Student: How does a binder grip a site where a greasy tryptophan and leucine share a helix with acids and bases, beside a stretch of strand?

Tutor: It has to cover the nonpolar side chains without stranding the charges among them. That is the problem posed by this glutaredoxin from Nitrospirota, and our binder is a nanobody. The structures and binding effects we discuss may be plausible, but all are predicted rather than measured.

Student: Here is the target: MTRGNTRKIKLYTLSTCPMCNSLKRRLRAMDMEFETIDVDLLDSGEQWLATKELKRCNPDATYPTMVIEEVVLDFSETNLIDSLADIKPDKENQ

And the starting nanobody: QVQLVESGGGVVQAGGSLRLSCAASGSIFSIKGMAWYRQAPGNVRRLVAAIDSDGGDTNYEDSVRGRFTISRDNAENTVSLQMNSLKPEDTAIYYCNVYTYGENGWRLRTSWGQGTQVTVSS

Co-folded model of the target and the binder:
Amino acid sequence: MTRGNTRKIKLYTLSTCPMCNSLKRRLRAMDMEFETIDVDLLDSGEQWLATKELKRCNPDATYPTMVIEEVVLDFSETNLIDSLADIKPDKENQ
Amino acid sequence: QVQLVESGGGVVQAGGSLRLSCAASGSIFSIKGMAWYRQAPGNVRRLVAAIDSDGGDTNYEDSVRGRFTISRDNAENTVSLQMNSLKPEDTAIYYCNVYTYGENGWRLRTSWGQGTQVTVSS
Repeated sequence: MTRGNTRKIKLYTLSTCPMCNSLKRRLRAMDMEFETIDVDLLDSGEQWLATKELKRCNPDATYPTMVIEEVVLDFSETNLIDSLADIKPDKENQ
Repeated sequence: QVQLVESGGGVVQAGGSLRLSCAASGSIFSIKGMAWYRQAPGNVRRLVAAIDSDGGDTNYEDSVRGRFTISRDNAENTVSLQMNSLKPEDTAIYYCNVYTYGENGWRLRTSWGQGTQVTVSS
């Protein structure tokens, strides 16, 4: 039985980066939902905040960067607390 | 909806000081950062200073670095801009705004208030 998982994909990209645009096209072809942040199109304050958040996930702040967030819902409080203690970017839920 | 109220502007002599204040209310849970922008006559609105919600990390435009200090009161969701050593070129309307998260990245809120006028006479 699949638990109530929610997967959110966020891409940090530059609007003119060929690799970034290729990745967007491939994800769309796979019918995947994702949020995209074209950092070069943001104003300077928005760029500053986006870059800070990107560096928390990828300290080198390279493009593209894909961030995958997955929320696991479980009927046991212990399993939820354990999941919080083991937070990693690629963790998949079952 | 986020509501923002700017205050603290006025007329001051060059070399003087002013402290601007901005209070945020309403749907404030998604605010990631707060900022001051300014618009001089005939120019576009530009960032002056920003502060994030997490740890008071700040960003300043080069022309104000060392003279202006942005600070935040997290308990009241207010942001202040202490402006010291004011110059005539700091004359502008100053606007407060916020950055929110969760709608295709970090976005400056699209609406602007009336702002607060700062006039620095020589």

Numbering runs sequentially along each chain, with no antibody scheme. How do they meet?

Tutor: The binder's CDR2 loop faces the target's Trp48, Lys52 and Arg56. Its CDR3 lies against Glu46, Leu49 and Glu53 and reaches Lys10 on a strand, while framework residues meet the target's Asp43 and Ser44. Each design is compared with the reference, the best so far, beginning with this one.

Student: Judge the G105R design: does predicted binding drop?

Tutor: No, it holds steady. Gly105 in CDR3 only grazes the target's Ile37, whereas arginine forms a salt bridge with its Glu69. But the pose shifts, and the binder's Trp106 leaves the target's Leu49 and Glu53, so gains and losses may cancel. The reference stays.

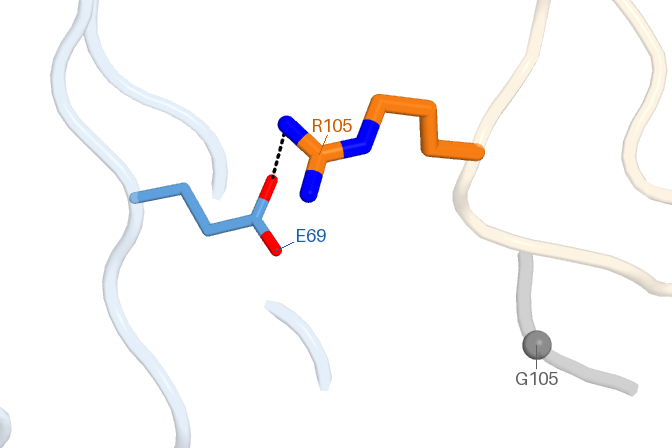
G105R near the target's Glu69, with the old binder laid onto the new pose, the old side chain gray, the new one orange and target residues blue. Dashes in these pictures mark polar contacts in a single prediction; the discussion ignores those that don't recur across predictions.

Student: Briefly: G105Y and binding?

Tutor: No real effect is predicted. The tyrosine finds no lasting partner. The binder's Tyr99 gains a hydrogen bond to the target's Asp43, while its Tyr101 loses one to Lys10. Neither large side chain at 105 earns a place.

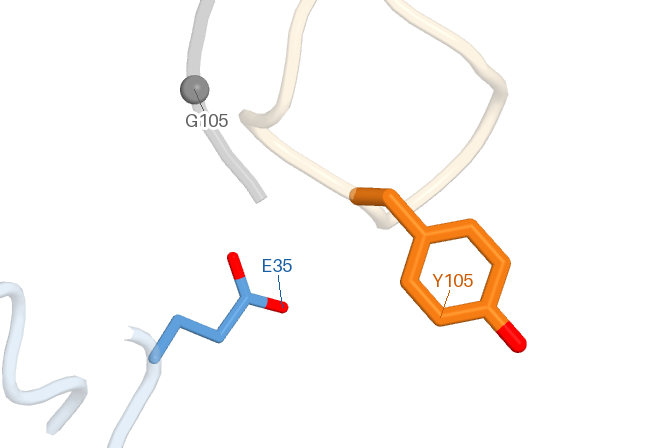
G105Y near the target's Glu35, with the old binder laid onto the new pose.

Student: Might D54N with R107F make this a weaker binder?

Tutor: Not weaker, just about equivalent in the prediction, so neither is kept. Asparagine in CDR2 gives up Asp54's salt bridge to the target's Arg56. In CDR3, Arg107 hardly meets the target, while phenylalanine settles against its Leu49, Ala50 and Glu53. The binder's Trp106 moves from that patch toward the strand, so one ring largely replaces another.

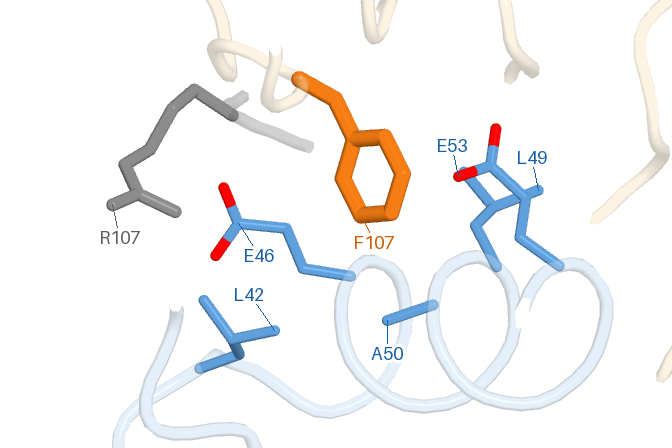
R107F with the target's Leu42, Glu46, Leu49, Ala50 and Glu53.

Student: Does D57F with R107I improve binding?

Tutor: No, predicted binding is worse, and no reliable pose emerges. In the reference, Asp57 in CDR2 rests against the target's Trp48 and pairs with its Lys52. Phenylalanine cannot supply that charge, a likely cost, though isoleucine replacing the lightly engaged Arg107 may contribute.

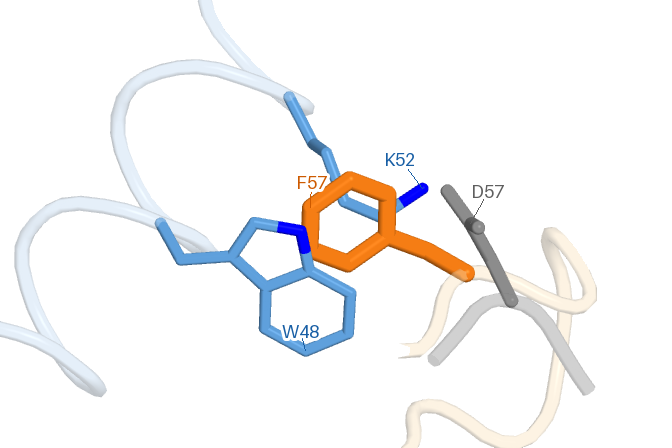
D57F laid onto the earlier design's pose, with the target's Trp48 and Lys52.

Student: Judge D57N with E103L: does binding drop?

Tutor: Yes, it is predicted to drop, again with an uncertain pose. Asparagine keeps Asp57's shape but not its charge, and leucine replaces a CDR3 glutamate that only brushes the target's Glu35. Both designs that neutralize 57 suffer, suggesting the acid matters, although each carries a second swap.

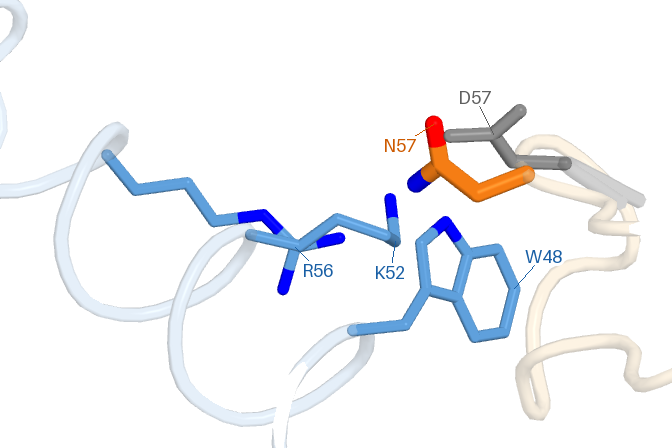
D57N laid onto the earlier design's pose, with the target's Trp48, Lys52 and Arg56.

Student: Briefly: Y99R plus R107D?

Tutor: They impair predicted binding and leave no trustworthy pose. The binder's Tyr99 lies across the target's Gly45, Glu46 and Leu49, a surface arginine may cover less well. Aspartate at 107 could also put a negative charge near that Glu46. The effects cannot be separated.

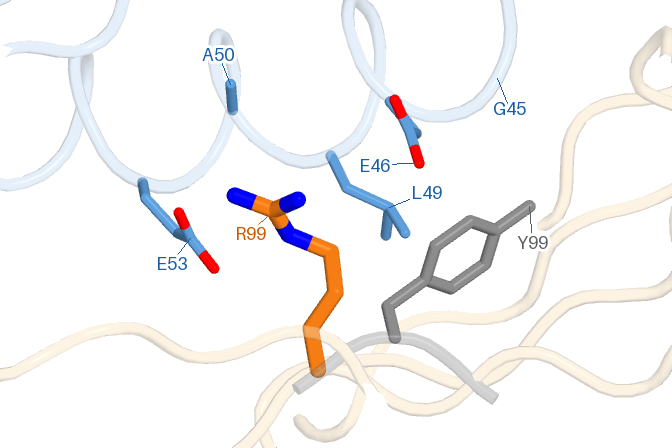
Y99R with the target's Gly45, Glu46, Leu49, Ala50 and Glu53.

Student: I wonder whether N104G weakens binding.

Tutor: It is predicted to strengthen it, in fact, and becomes the reference. Like the asparagine, glycine at this CDR3 position only skims the target's Glu35, Thr36 and Ile37. The gains are nearby: the binder's Tyr101 hydrogen-bonds to Glu35, and its Arg107 settles against Leu42 and Glu46, although its Asp57 slips off Trp48. Glycine's backbone freedom may let the loop seat better.

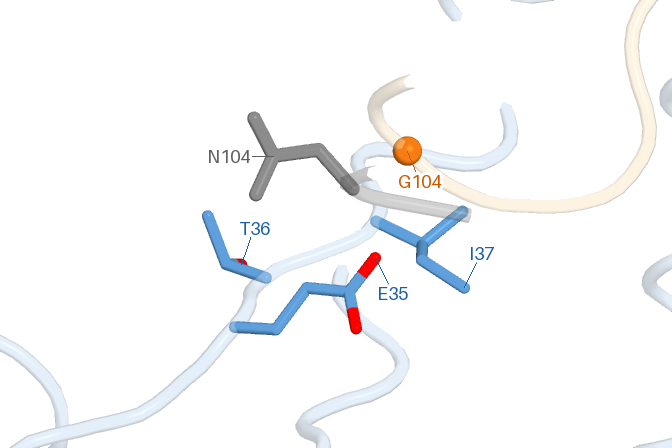
N104G with the target's Glu35, Thr36 and Ile37.

Student: Does K32E improve binding?

Tutor: No, the prediction is worse, with no dependable pose. Lys32 in CDR1 touches the target's Leu49 and sits near its Arg56, so reversing the charge looks attractive. But the target's Glu53 is also nearby, and glutamate may simply trade one repulsion for another.

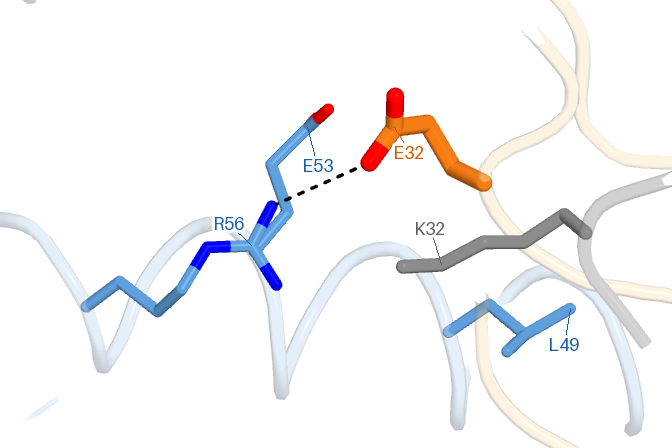
K32E with the target's Leu49, Glu53 and Arg56.

Student: Judge T58G with L108F: does binding drop?

Tutor: Yes, steeply in the prediction, and the pose is unresolved. Leu108 in CDR3 lies against the target's Glu46 and hydrogen-bonds to it through the backbone, a fit a bulkier ring might upset. Thr58 has little contact with the target's Trp48, but glycine there could loosen CDR2. Either may be responsible.

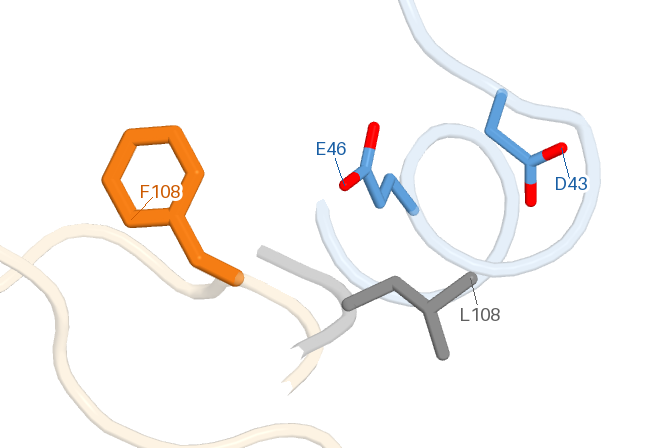
L108F laid onto the earlier design's pose, with the target's Asp43 and Glu46.

Student: Briefly: D52N plus G104D?

Tutor: They badly impair predicted binding, with no convincing pose. The binder's Asp52 sits against the target's Trp48 and forms a salt bridge with its Lys52, which asparagine cannot do. Aspartate at 104 removes the helpful glycine and brings an acid near the target's Glu35. Both could hurt.

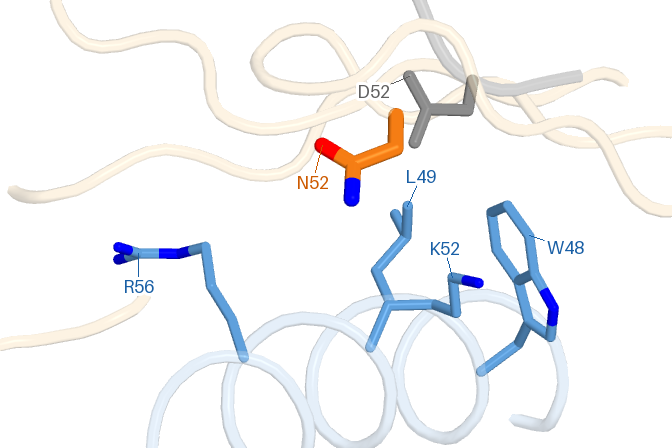
D52N with the target's Trp48, Leu49, Lys52 and Arg56.

Student: Could you tell me whether G55D with T110P makes a weaker binder?

Tutor: A stronger one, as modelled, and both swaps enter the reference. Neither old residue holds steady contact. Now Asp55 in CDR2 joins the acids around the target's Lys52, while Pro110 in CDR3 just brushes its Asp43 and Glu46. The pose shifts: the binder's framework Tyr37 gains hydrogen bonds to the backbone of the target's Ser44 and Gly45, though the recent gains at binder positions 101 and 107 go. The salt bridge may help, but so may proline's stiffness.

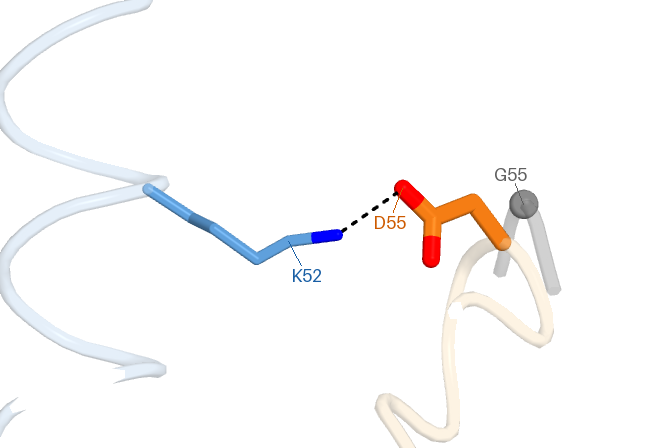
G55D with the target's Lys52.

Student: Does Y101F with P110F improve binding?

Tutor: No, it makes predicted binding far worse. Both CDR3 positions go from glancing contact to real packing, Phe101 on the target's Lys10 and Phe110 on its Leu42 and Glu46. Yet the binder's Tyr37 loses hydrogen bonds to Asp43 and Ser44, and its Leu47 leaves Ser44. The new packing seems to cost the framework its hold.

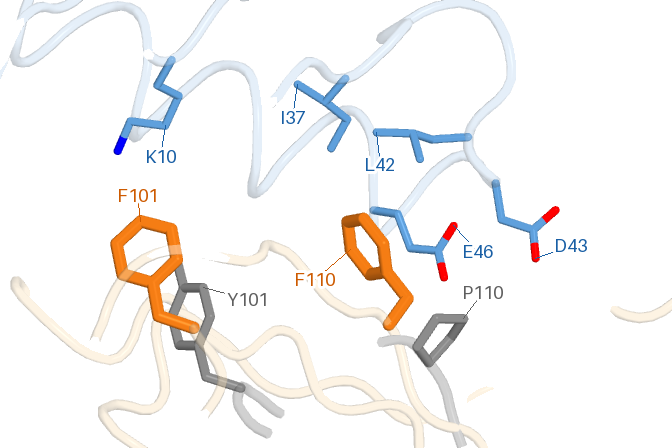
P110F and Y101F with the target's Lys10, Ile37, Leu42, Asp43 and Glu46.

Student: Judge G33Y: does binding drop?

Tutor: Yes, in the prediction it drops. Gly33 in CDR1 scarcely reaches the target's Leu49, whereas tyrosine contacts Trp48, Leu49, Lys52 and Glu53, hydrogen-bonding to the last. But the pose shifts, and the binder's Tyr37 again loses the target's Asp43 and Ser44. The ring may act as a wedge, so more local contact need not mean a better interface.

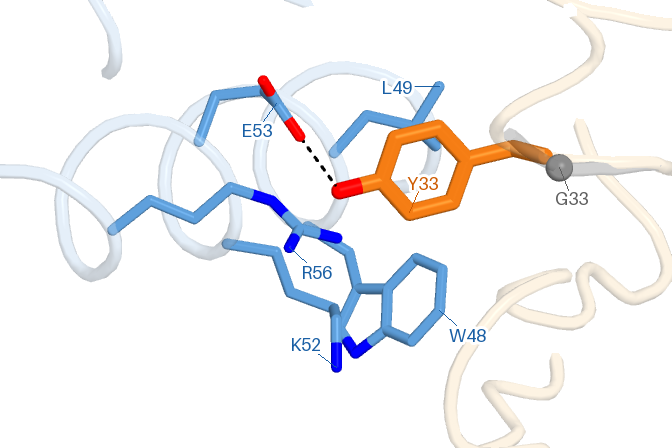
G33Y with the target's Trp48, Leu49, Lys52, Glu53 and Arg56, the old binder laid onto the new pose.

Student: Briefly: I51V plus N59G?

Tutor: They impair predicted binding. In CDR2, valine stays as marginal to the target's Trp48 as isoleucine is, but glycine gives up Asn59's packing on that ring. The binder's Tyr37 also loses some contact with the target's Asp43 and Ser44. Uncovering the tryptophan is a plausible cause, though valine is not cleared.

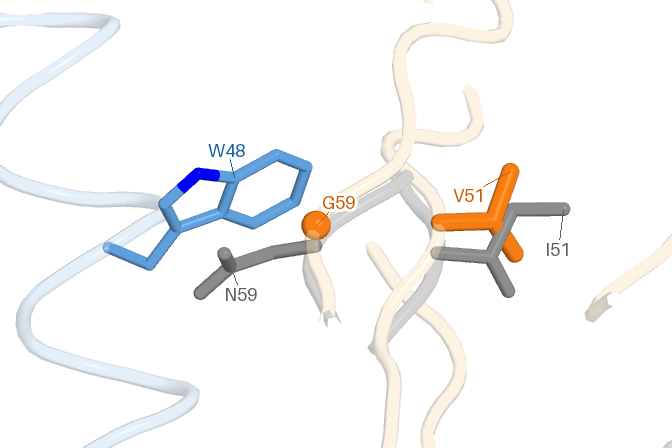
N59G and I51V with the target's Trp48.

Student: I wonder whether D52R with Y101N weakens binding.

Tutor: Yes, a weaker binder is predicted. Arginine still lies against the target's Trp48 and Leu49, but it forfeits the salt bridge to Lys52 and brings positive charge near Arg56. The binder's Asp55 loses its bridge too. Asn101 makes no steady contact, where tyrosine makes little anyway. Charge reversal is the likelier culprit, though it is not isolated.

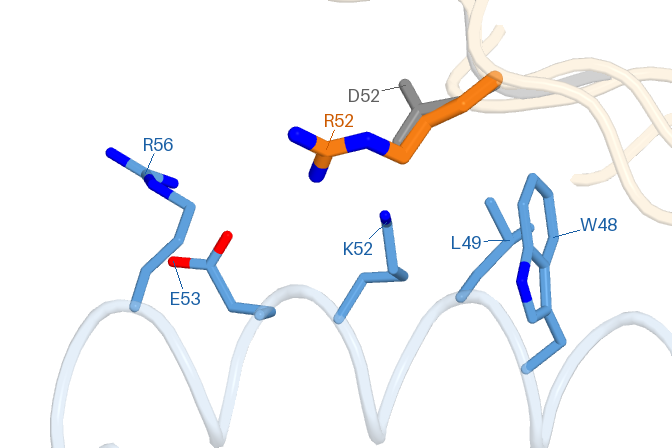
D52R with the target's Trp48, Leu49, Lys52, Glu53 and Arg56.

Student: Does Y101R improve binding?

Tutor: Yes, as predicted here, and it becomes the reference. The binder's Tyr101 only grazes the target's Lys10, while arginine forms a salt bridge with its Glu53. The binder's Trp106 also leaves Lys8 and gains Leu11, Tyr12 and Thr36 on the target's strands. This swap stands alone, so it earns the credit, probably through a length and charge that suit the glutamate.

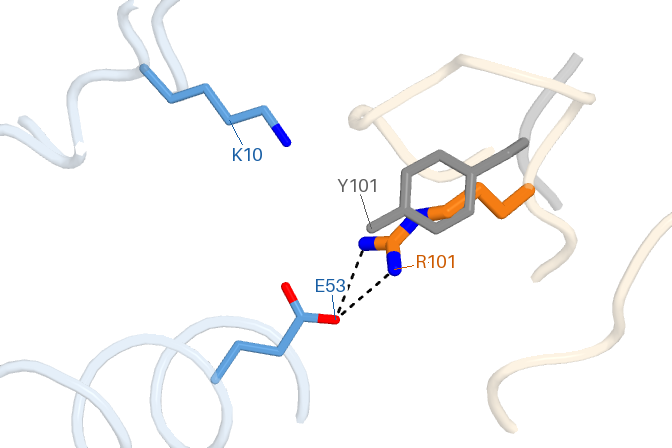
Y101R with the target's Lys10 and Glu53.

Student: Judge D57E: does binding drop?

Tutor: No, predicted binding holds steady, and Asp57 stays. The longer glutamate packs less against the target's Lys52 but keeps the salt bridge and the contact with Trp48. Charge appears to matter more than exact length here.

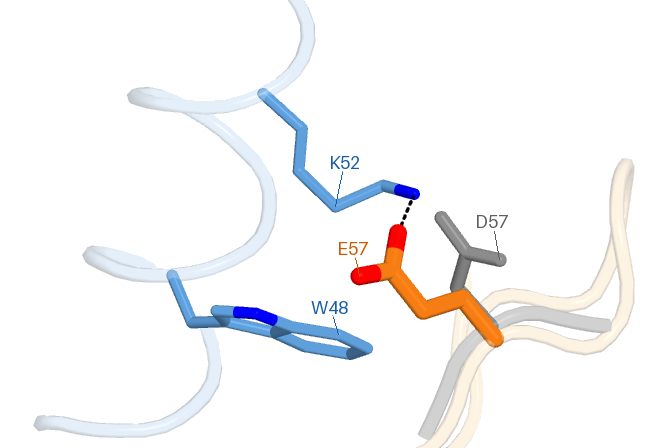
D57E with the target's Trp48 and Lys52.

Student: Briefly: K32L plus Y99F?

Tutor: They severely impair predicted binding. Phe99 still covers the target's Gly45, Glu46 and Leu49, but without the hydroxyl it loses the hydrogen bonds to Asp43 and the Glu46 backbone. Leu32 loses Lys32's faint touch on the target's Leu49. The pose shifts, and the binder's Arg101 parts from Glu53. The hydroxyl looks important, although the leucine may share the blame.

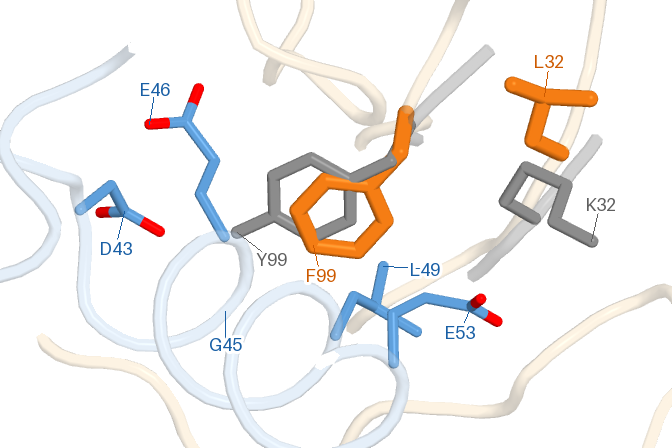
Y99F and K32L with the target's Asp43, Gly45, Glu46, Leu49 and Glu53.

Student: Might N59L make this a weaker binder?

Tutor: Not weaker, just equivalent in the prediction, so Asn59 stays. Leucine rests on the target's Trp48 as asparagine does. Covering the ring seems useful, but a greasier cover adds nothing evident.

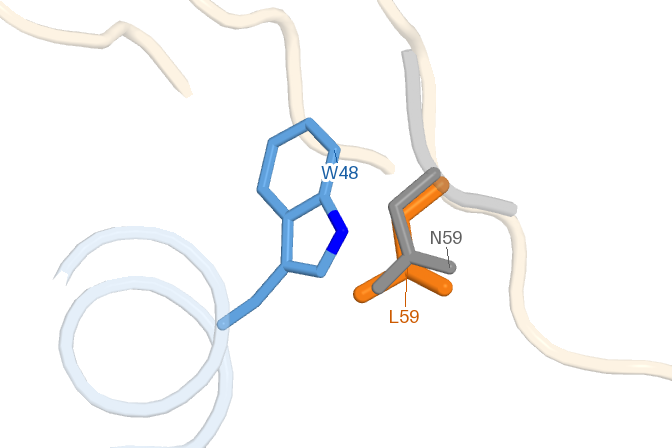
N59L with the target's Trp48.

Student: Which design is best overall?

Tutor: The one carrying N104G, G55D, T110P and Y101R. Its predicted binding is far better than the start's, with moderate confidence in the interface: QVQLVESGGGVVQAGGSLRLSCAASGSIFSIKGMAWYRQAPGNVRRLVAAIDSDDGDTNYEDSVRGRFTISRDNAENTVSLQMNSLKPEDTAIYYCNVYTRGEGGWRLRPSWGQGTQVTVSS

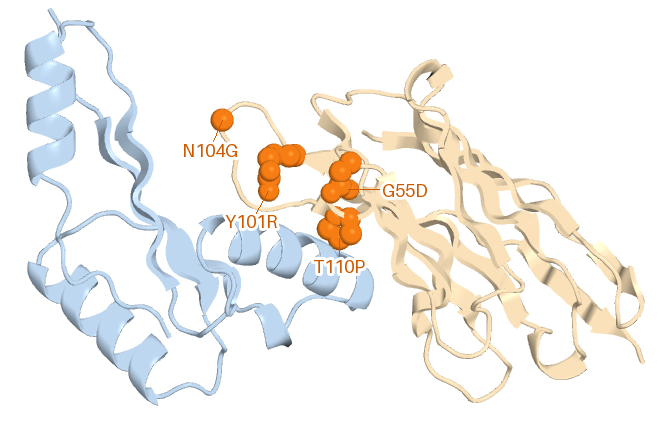
The whole final complex, with the target pale blue, the binder pale orange and side chains that differ from the start as orange spheres.

Student: So what does this target want from a binder?

Tutor: The predictions favor acids at binder positions 52, 55 and 57 around the target's Lys52, and arginine at 101 for its Glu53. They favor covering the target's Trp48, here with Ala50 and a polar or nonpolar side chain at 59. The binder's Tyr37 and Tyr99 supply hydrogen bonds to the target's Asp43 and the nearby backbone, while its Leu47 meets Ser44 and Gly45. In CDR3, Leu108 covers the target's Glu46 and Leu49, Trp106 lies on its strands, and glycine is favored at 104, with Pro110 retained but untested alone.

The predictions disfavor glutamate at binder position 32 and a large ring at 33. Paired swaps also warn, less certainly, against removing the acids at 52 or 57, losing the hydroxyl at 99, stripping the side chain from 59, or adding bulk at 108 or 110. Above all, they disfavor new contacts that pull the framework away from the target's Asp43 and Ser44.